# Side-chain changes in a minibinder against a pentapeptide repeat protein

The target is a bacterial pentapeptide repeat-containing protein, or possibly one domain of it: MNRQPQIFTSELYQLLRLGEIEEFNARIASGETINLQGANLRGSDLRGLDADNLDFTDAYFRQADLRGLDLRNCKLEGASIHNAHISGTYFPENISSAEIMMSLQYGTRMRCNK

The starting design is a helical minibinder of 74 residues: SFLAYVEKNIAEYKKKVPGESMPEALAKVVKSIFLKEHGKLSKEEKEKQKKIYRDFLYENFGDGHDIFELAFIN

Backbone model:
């Protein structure tokens, strides 16, 4: 398994990297799909993202802007959020506050309660 | 667990050097632990232990690759 941040050539992924969130949301709403497992999203401004049903397993959110996002219906097992901006962010209920805090402070991979 | 041990050492280190970036602080802590536990081993045995530390860092830290490079390569 690759444990390094992945840069994909997918146009849809690149919209996220560039902060083109409205266009990303529109394409997902139109039925397009994407696998974001292991995705490098470090430093990305993701505000406004419709994250429902997205798979961010093992994704990298170091210093990303996640403010106001509702992440309760996406997969976040193994994701890391060191120094991310999380004011007003909703996390899946199966990830404890302790896991979130450790990942914010030390960049540990978050683990979900099964 | 070893992760809990590393986290405790990071917390102690952060009290002493609170302004250092966390990848660098983690690398120094991990390197310090490595030298304490394995510093007297042969070069060959040290390389085997480094691979174990690499796998640990990759599995448990999003910046594990950067931490490993700072601790053991750079």
């Amino acid at each position: 398994m690759n444990r390094q941040p992945q840069i994909f050539t997918s146009e849809l992924y690149q919209l996220l990297r560039l902060g083109e969130i409205e266009e990303f949301n529109a394409r997902i709403a139109s039925g397009e799909t994407i696998n974001l497992q292991g995705a490098n999203l470090r430093g990305s401004d993701l505000r406004g993202l419709d994250a429902d049903n997205l798979d961010f397993t093992d994704a990298y959110f170091r210093q990303a802007d996640l403010r106001g996002l509702d992440l309760r219906n996406c997969k976040l097992e193994g994701a890391s959020i060191h120094n991310a901006h999380i004011s007003g962010t909703y996390f899946p209920e199966n990830i404890s506050s302790a896991e979130i805090m450790m990942s914010l402070q030390y960049g540990t991979r978050m683990r979900c309660n099964k | 667990s070893f992760l809990a041990y590393v986290e405790k050492n990071i917390a102690e280190y952060k009290k002493k050097v609170p302004g250092e970036s966390m990848p660098e602080a983690l690398a120094k802590v991990v390197k310090s632990i490595f030298l304490k536990e394995h510093g007297k081993l042969s070069k060959e045995e040290k390389e085997k232990q480094k691979k174990i530390y690499r796998d640990f860092l990759y599995e448990n830290f999003g910046d594990g690759h950067d931490i490993f490079e700072l601790a053991f390569i750079n």

The site combines a helix carrying the target's M102 and Y106, the loop from G107 to R111 that follows it, and nearby loops bearing R3, Q4, R42, Y60, R62 and H82. The binder rests helices 1 and 2 against the region around Y106. Its stretch from Y58 to H65, which runs from helix 3 through a loop into helix 4, meets the target's loops and arginines.

All structures and effects on binding here are computed predictions, not measurements. Each trial changes the best design so far, called the template, and is compared with it.

## The helical contacts and the loop after helix 3

Trial 1 makes E7->K + M22->R in the starting design, and the binder is predicted to end up binding far worse. In the template, E7 lies against the target's M102, and M22 against its H82 and Y106. The variant cannot be placed reliably, so its contacts are unknown. Added positive charge may suit this arginine-rich site poorly, but the trial does not separate the changes.

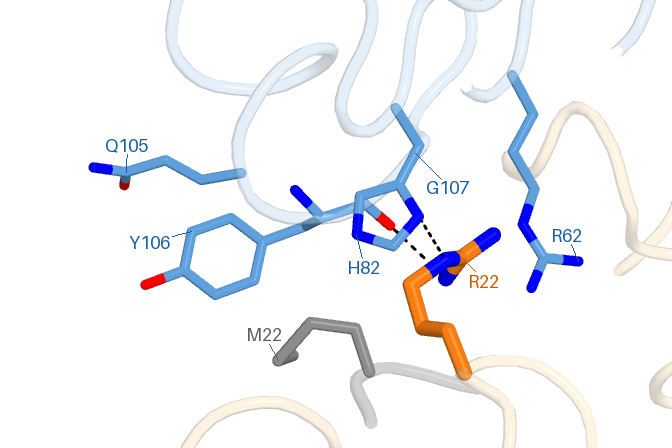
M22->R near the target's H82, Q105 and Y106, with the old side chain in gray, the new one in orange and target residues in blue. Here and below, any dashes link polar atoms that lie close in one sampled model; only those that persist from model to model count as bonds in the text.

For trial 2, the modeled complex suggests that F61->N + H65->S greatly loosens binding. The binder's F61 normally covers the target's T108, while H65 leans on the target's Q4 and hydrogen bonds to it. No dependable pose emerges, but smaller polar side chains would plausibly leave both spots underfilled.

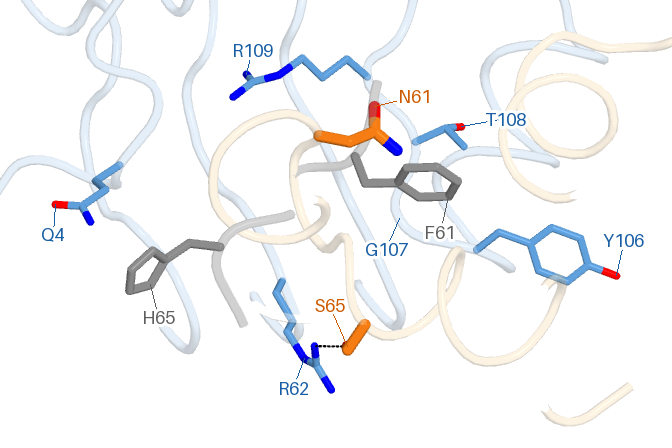
F61->N + H65->S, with the target's Q4, R62 and Y106 through R109.

M22->E, in trial 3, likely disfavors complex formation. The new arrangement is uncertain. Methionine offers a flexible, nonpolar surface to the rings of the target's H82 and Y106, and a carboxylate there would probably shed water for little return.

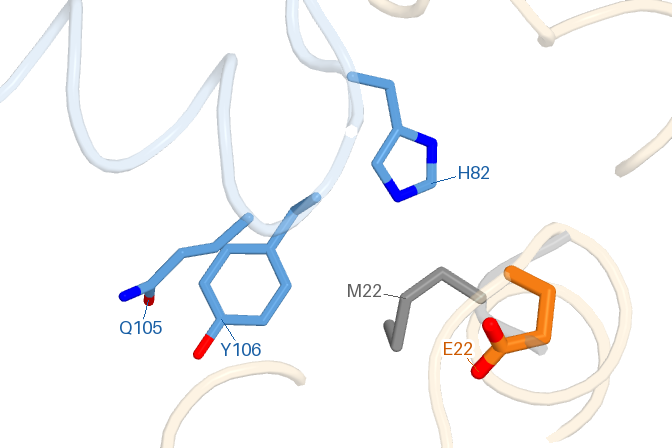
M22->E beside the target's H82, Q105 and Y106.

As for H65->S alone, trial 4 predicts worse binding. The model gives no firm placement, though serine is presumably too short to reproduce histidine's contact with the target's Q4. The loss is smaller than in trial 2, which suggests that F61->N adds damage of its own there.

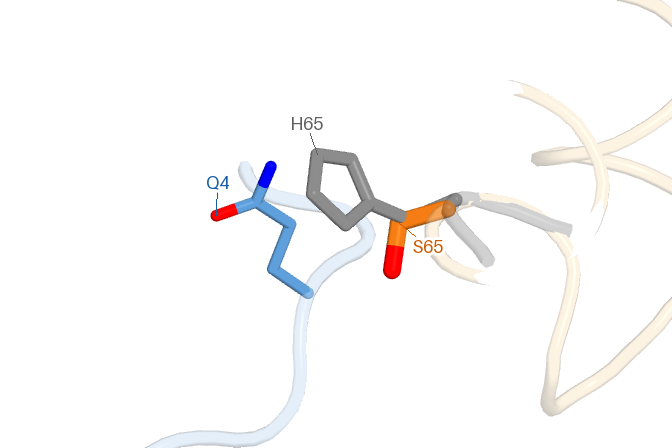
H65->S next to the target's Q4.

In trial 5, modeling suggests that E59->D + D63->R loosens binding sharply. The template's E59 forms salt bridges with the target's R3 and R111, and D63 does so with the target's R42 and R62. Shortening one acid and turning the other into a base could cost reach and add repulsion, although the variant's pose is too uncertain to show either.

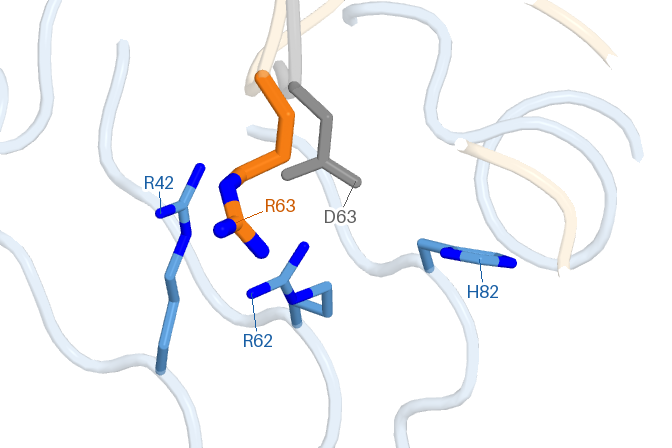
D63->R, laid onto the earlier design's pose, near the target's R42, R62 and H82.

M22->T + F61->H, trial 6, likely works against complex formation. Both changes reduce nonpolar surface, the first facing the target's H82 and Y106 and the second its T108. Histidine at least keeps a flat ring, which might limit the loss, but there is no reliable structure to check this against.

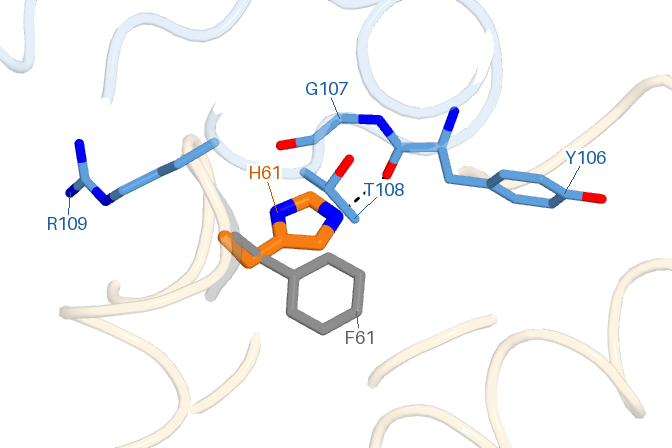
F61->H alongside the target's Y106, G107, T108 and R109.

With G62->A in trial 7, the binder is expected to bind far worse. The backbone of the template's G62 hydrogen bonds to the target's R42 and to the backbone of its G107. Alanine adds only a methyl group, yet the binder no longer settles into a clear pose. The loop probably needs either glycine's conformational freedom or the close approach it allows.

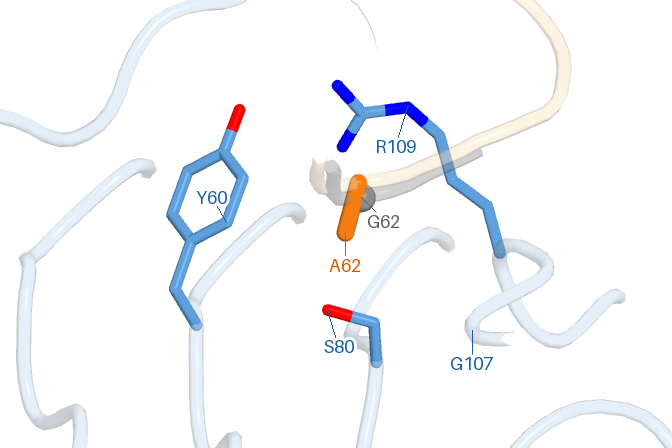
G62->A among the target's Y60, S80, G107 and R109.

The model for trial 8 suggests that F61->D weakens binding severely. Placement is again doubtful. A short, charged group replaces the ring that covers the target's T108, so the likely cost is lost nonpolar packing. Even on a positively charged target, an acid does not help everywhere.

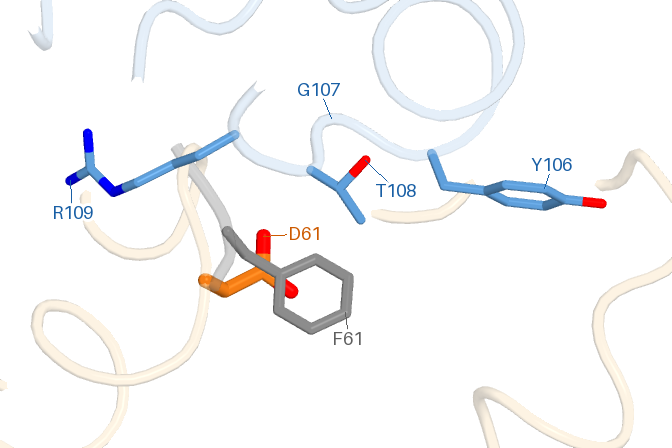
F61->D by the target's Y106 through R109.

Trial 9, D63->P + H65->R, likely disfavors the complex strongly. Proline removes the acid that pairs with the target's R42 and R62 and constrains the loop, while arginine puts a positive charge where histidine meets the target's Q4. Either could be responsible, and no trustworthy pose is available to tell them apart.

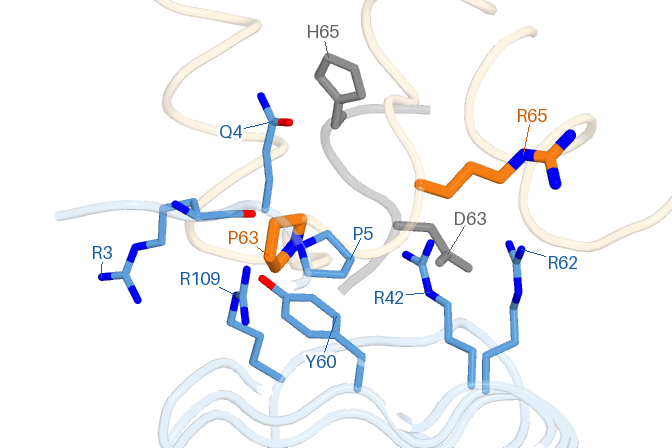
D63->P + H65->R, laid onto the earlier design's pose, with the target's R3, Q4, R42 and R62.

Trial 10 takes M22->R by itself, and predicted binding ends up far worse. This change is therefore enough to account for trial 1, leaving the effect of E7->K open. Neither arginine nor glutamate gives a well-defined complex, consistent with the target's H82 and Y106 preferring an uncharged neighbor.

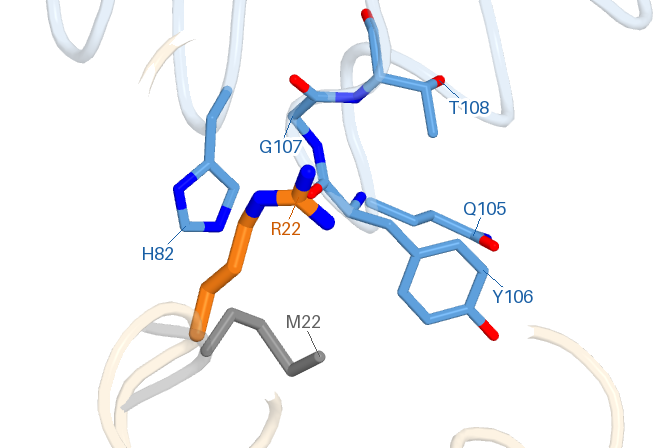
M22->R, laid onto the earlier design's pose, beside the target's H82, Q105 and Y106.

In trial 11, the prediction is that K8->E + Y58->T loosens binding. The binder's K8 has no lasting contact with the target, whereas Y58 lays its ring on the target's R3 and hydrogen bonds through its backbone to R109. Losing the ring is the more obvious suspect, but the changes come together and the new contacts are unresolved.

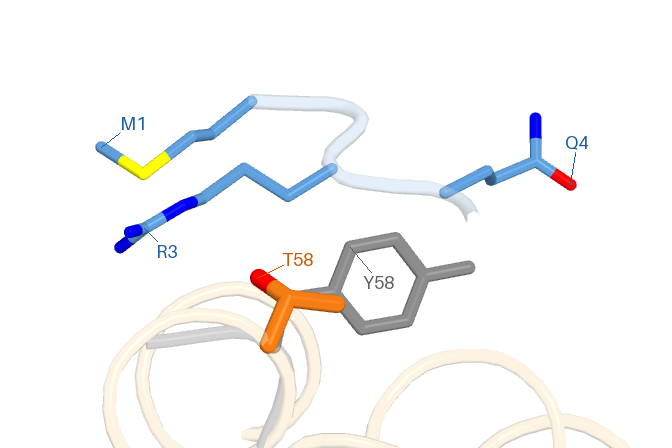
Y58->T near the target's M1, R3 and Q4.

## Helix 1 and the end of helix 3

I10->V, trial 12, likely favors complex formation. Valine is one carbon smaller and touches the target's Y106 as isoleucine does. Elsewhere, the binder's E7 now reaches Y106, and D63 gains packing and a hydrogen bond with the target's Y60. In exchange, Y58 leaves the target's R3, and E59 loses its salt bridge to R3 and its backbone hydrogen bond to R111. The smaller side chain may let the binder seat differently, though this mixed exchange does not clearly explain the gain. V10 is carried into the template.

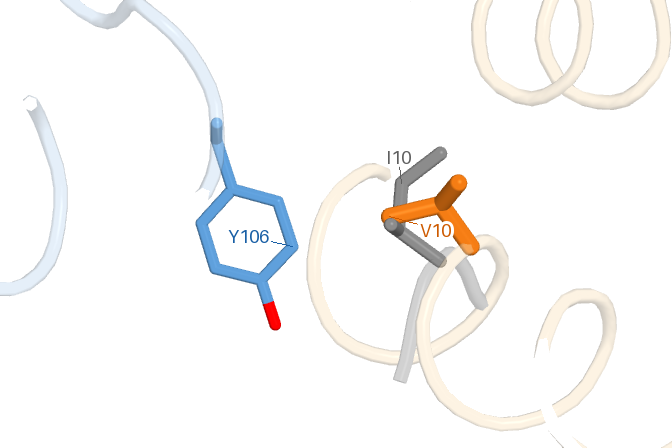
I10->V against the target's Y106.

As for E59->K + G62->A in trial 13, the binder is predicted to bind far worse. In this template, the backbone of E59 hydrogen bonds to the target's R3, and G62 pairs with the backbone of the target's G107. The variant has no convincing placement. G62->A is already damaging alone in trial 7, so any further cost from a lysine near the target's arginines cannot be judged.

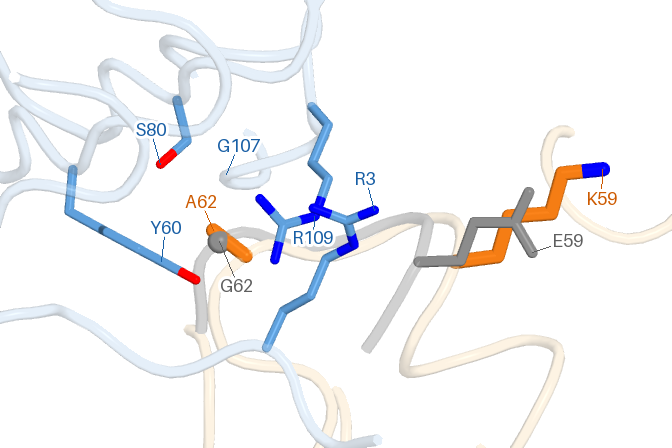
E59->K + G62->A, with the target's R3, Y60, G107 and R109.

For trial 14, modeling suggests that V10->N + N60->W greatly loosens binding. The first change makes the contact with the target's Y106 polar. The second puts a bulky ring where the binder's N60 pairs backbone to backbone with the target's R109 and hydrogen bonds to R111. Poorer packing and crowding are both plausible, but the pose is too uncertain to choose between them.

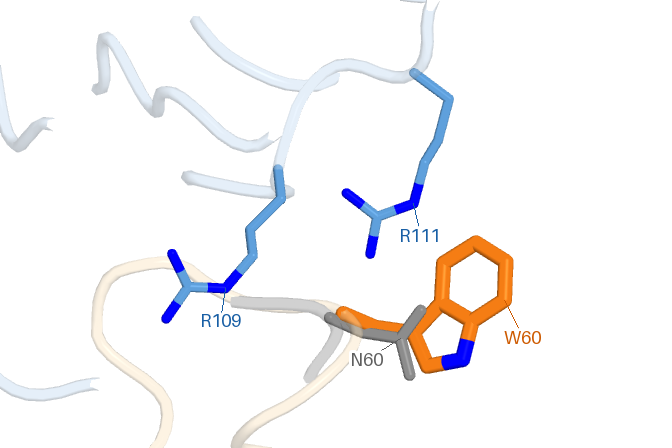
N60->W beside the target's R109 and R111.

E7->D + Y58->F, trial 15, likely disfavors complex formation by a wide margin. In the template, E7 touches the target's Y106, and Y58 hydrogen bonds to the target's R109 through its backbone, which phenylalanine could also do. Aspartate may be too short to pack, or the tyrosine hydroxyl may matter indirectly. With no reliable new pose, the contacts do not explain so large a loss.

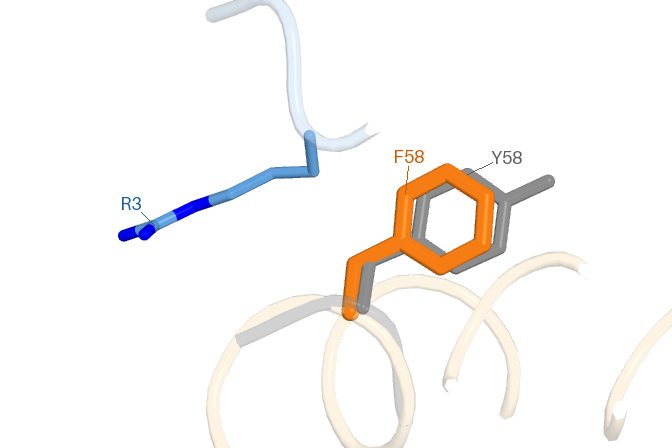
Y58->F next to the target's R3.

## Around the target's Y106 and T108

With L26->I in trial 16, the binder is expected to bind better. Both side chains only graze the target's Y106, and the binder's E7 loses its contact with that ring, so the contacts do not account for the gain. A branch nearer the backbone may adjust how helix 2 packs within the binder. I26 joins V10 in the template.

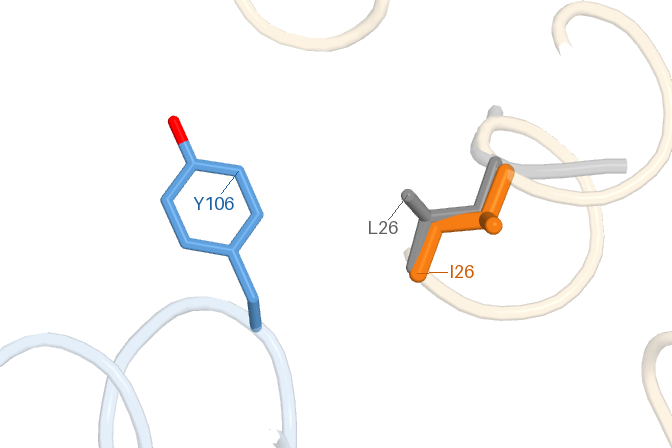
L26->I near the target's Y106.

The modeled complex in trial 17 suggests that E7->L + Y58->W tightens binding. Where E7 touches only the target's M102, L7 spreads over M102, Y106 and T108. W58 keeps the backbone hydrogen bond to the target's R109 and adds packing against R3. The binder's G62 regains its backbone hydrogen bond to the target's R42, and D63 leaves the target's Y60 and forms a salt bridge with R42.

Leucine plausibly suits this largely nonpolar patch better than an acid does, and an indole offers arginine a broad face, but neither change is tested alone. Both enter the template.

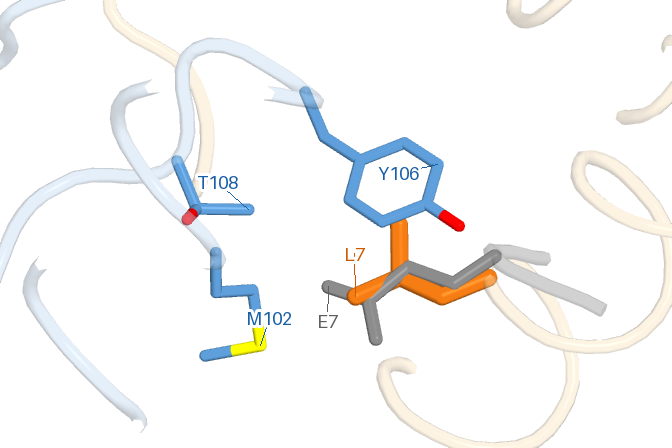
E7->L among the target's M102, Y106 and T108.

F61->Q, trial 18, likely disfavors the complex strongly. Glutamine still touches the target's T108 and even adds a hydrogen bond to the backbone of Y106, while the binder's L7 loses its contact with T108. The new bond apparently cannot pay for the missing aromatic surface, in keeping with the losses in the variants carrying N, H or D here.

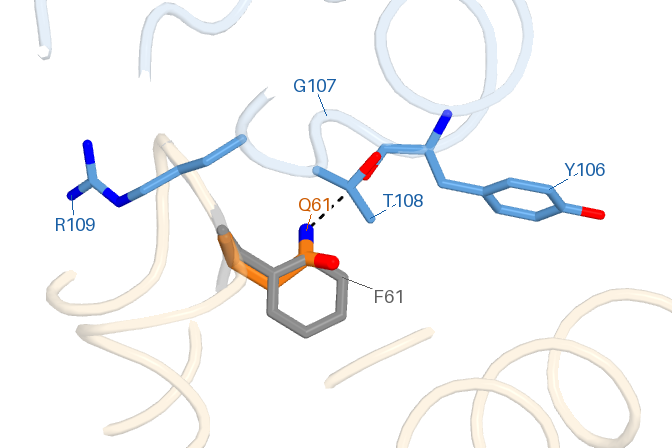
F61->Q alongside the target's Y106, G107, T108 and R109.

As for V17->I in trial 19, the binder is predicted to bind about as well as before. Neither residue keeps up any contact with the target from this binder loop, so an extra carbon presumably has little to act on. The template keeps V17.

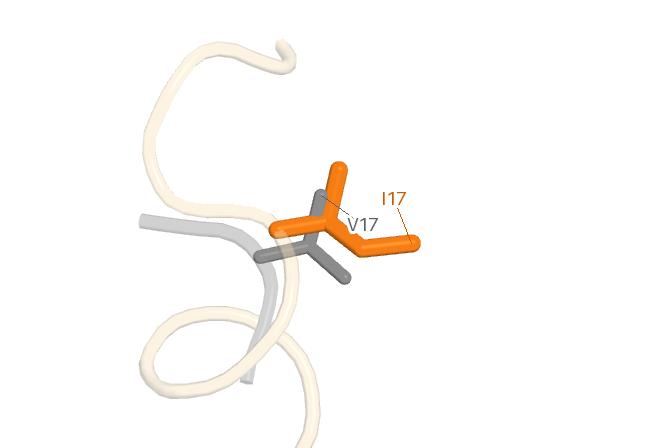
V17->I, with no target residue close enough to be drawn.

## The interface as a whole

The best design carries E7->L + I10->V + L26->I + Y58->W. Its interface is modeled with confidence, and it is predicted to bind far better than the start.

Its sequence is: SFLAYVLKNVAEYKKKVPGESMPEAIAKVVKSIFLKEHGKLSKEEKEKQKKIYRDFLWENFGDGHDIFELAFIN

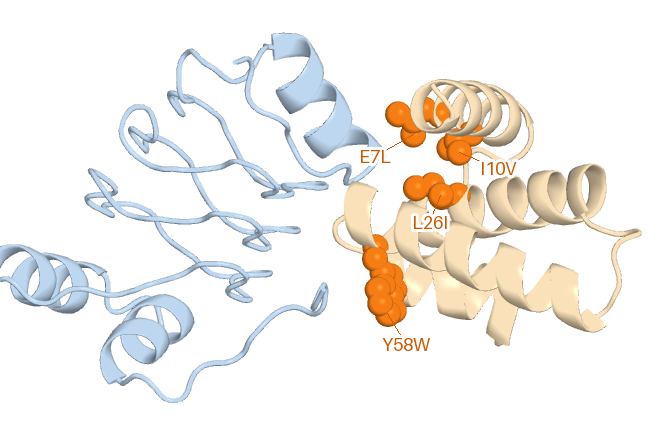
The whole final complex, with the target in pale blue, the binder in pale orange and the side chains that differ from the start as orange spheres.

The predictions favor a binder that covers the target's M102, Y106, T108 and H82 with nonpolar side chains: leucine at binder position 7, a compact valine at 10, methionine at 22 and phenylalanine at 61, with isoleucine at 26 on the margin. They also favor a close backbone fit, with the binder's N60 paired to the target's R109 and glycine at 62 paired to its G107.

Around that center, the favored design offers W58 to the target's R3, H65 to R3 and Q4, E59 to R3 and R111, and D63 to R42 and R62. Single changes support the choices at binder positions 10, 22, 26, 61, 62 and 65, while those at 7, 58, 59, 60 and 63 rest on paired changes and modeled contacts.

The predictions argue against charge at binder position 22, polar substitutes for F61, even a methyl group at 62, and trimming H65 to serine. Less directly, they discourage bulk at 60 and giving up the acids that face the target's arginines.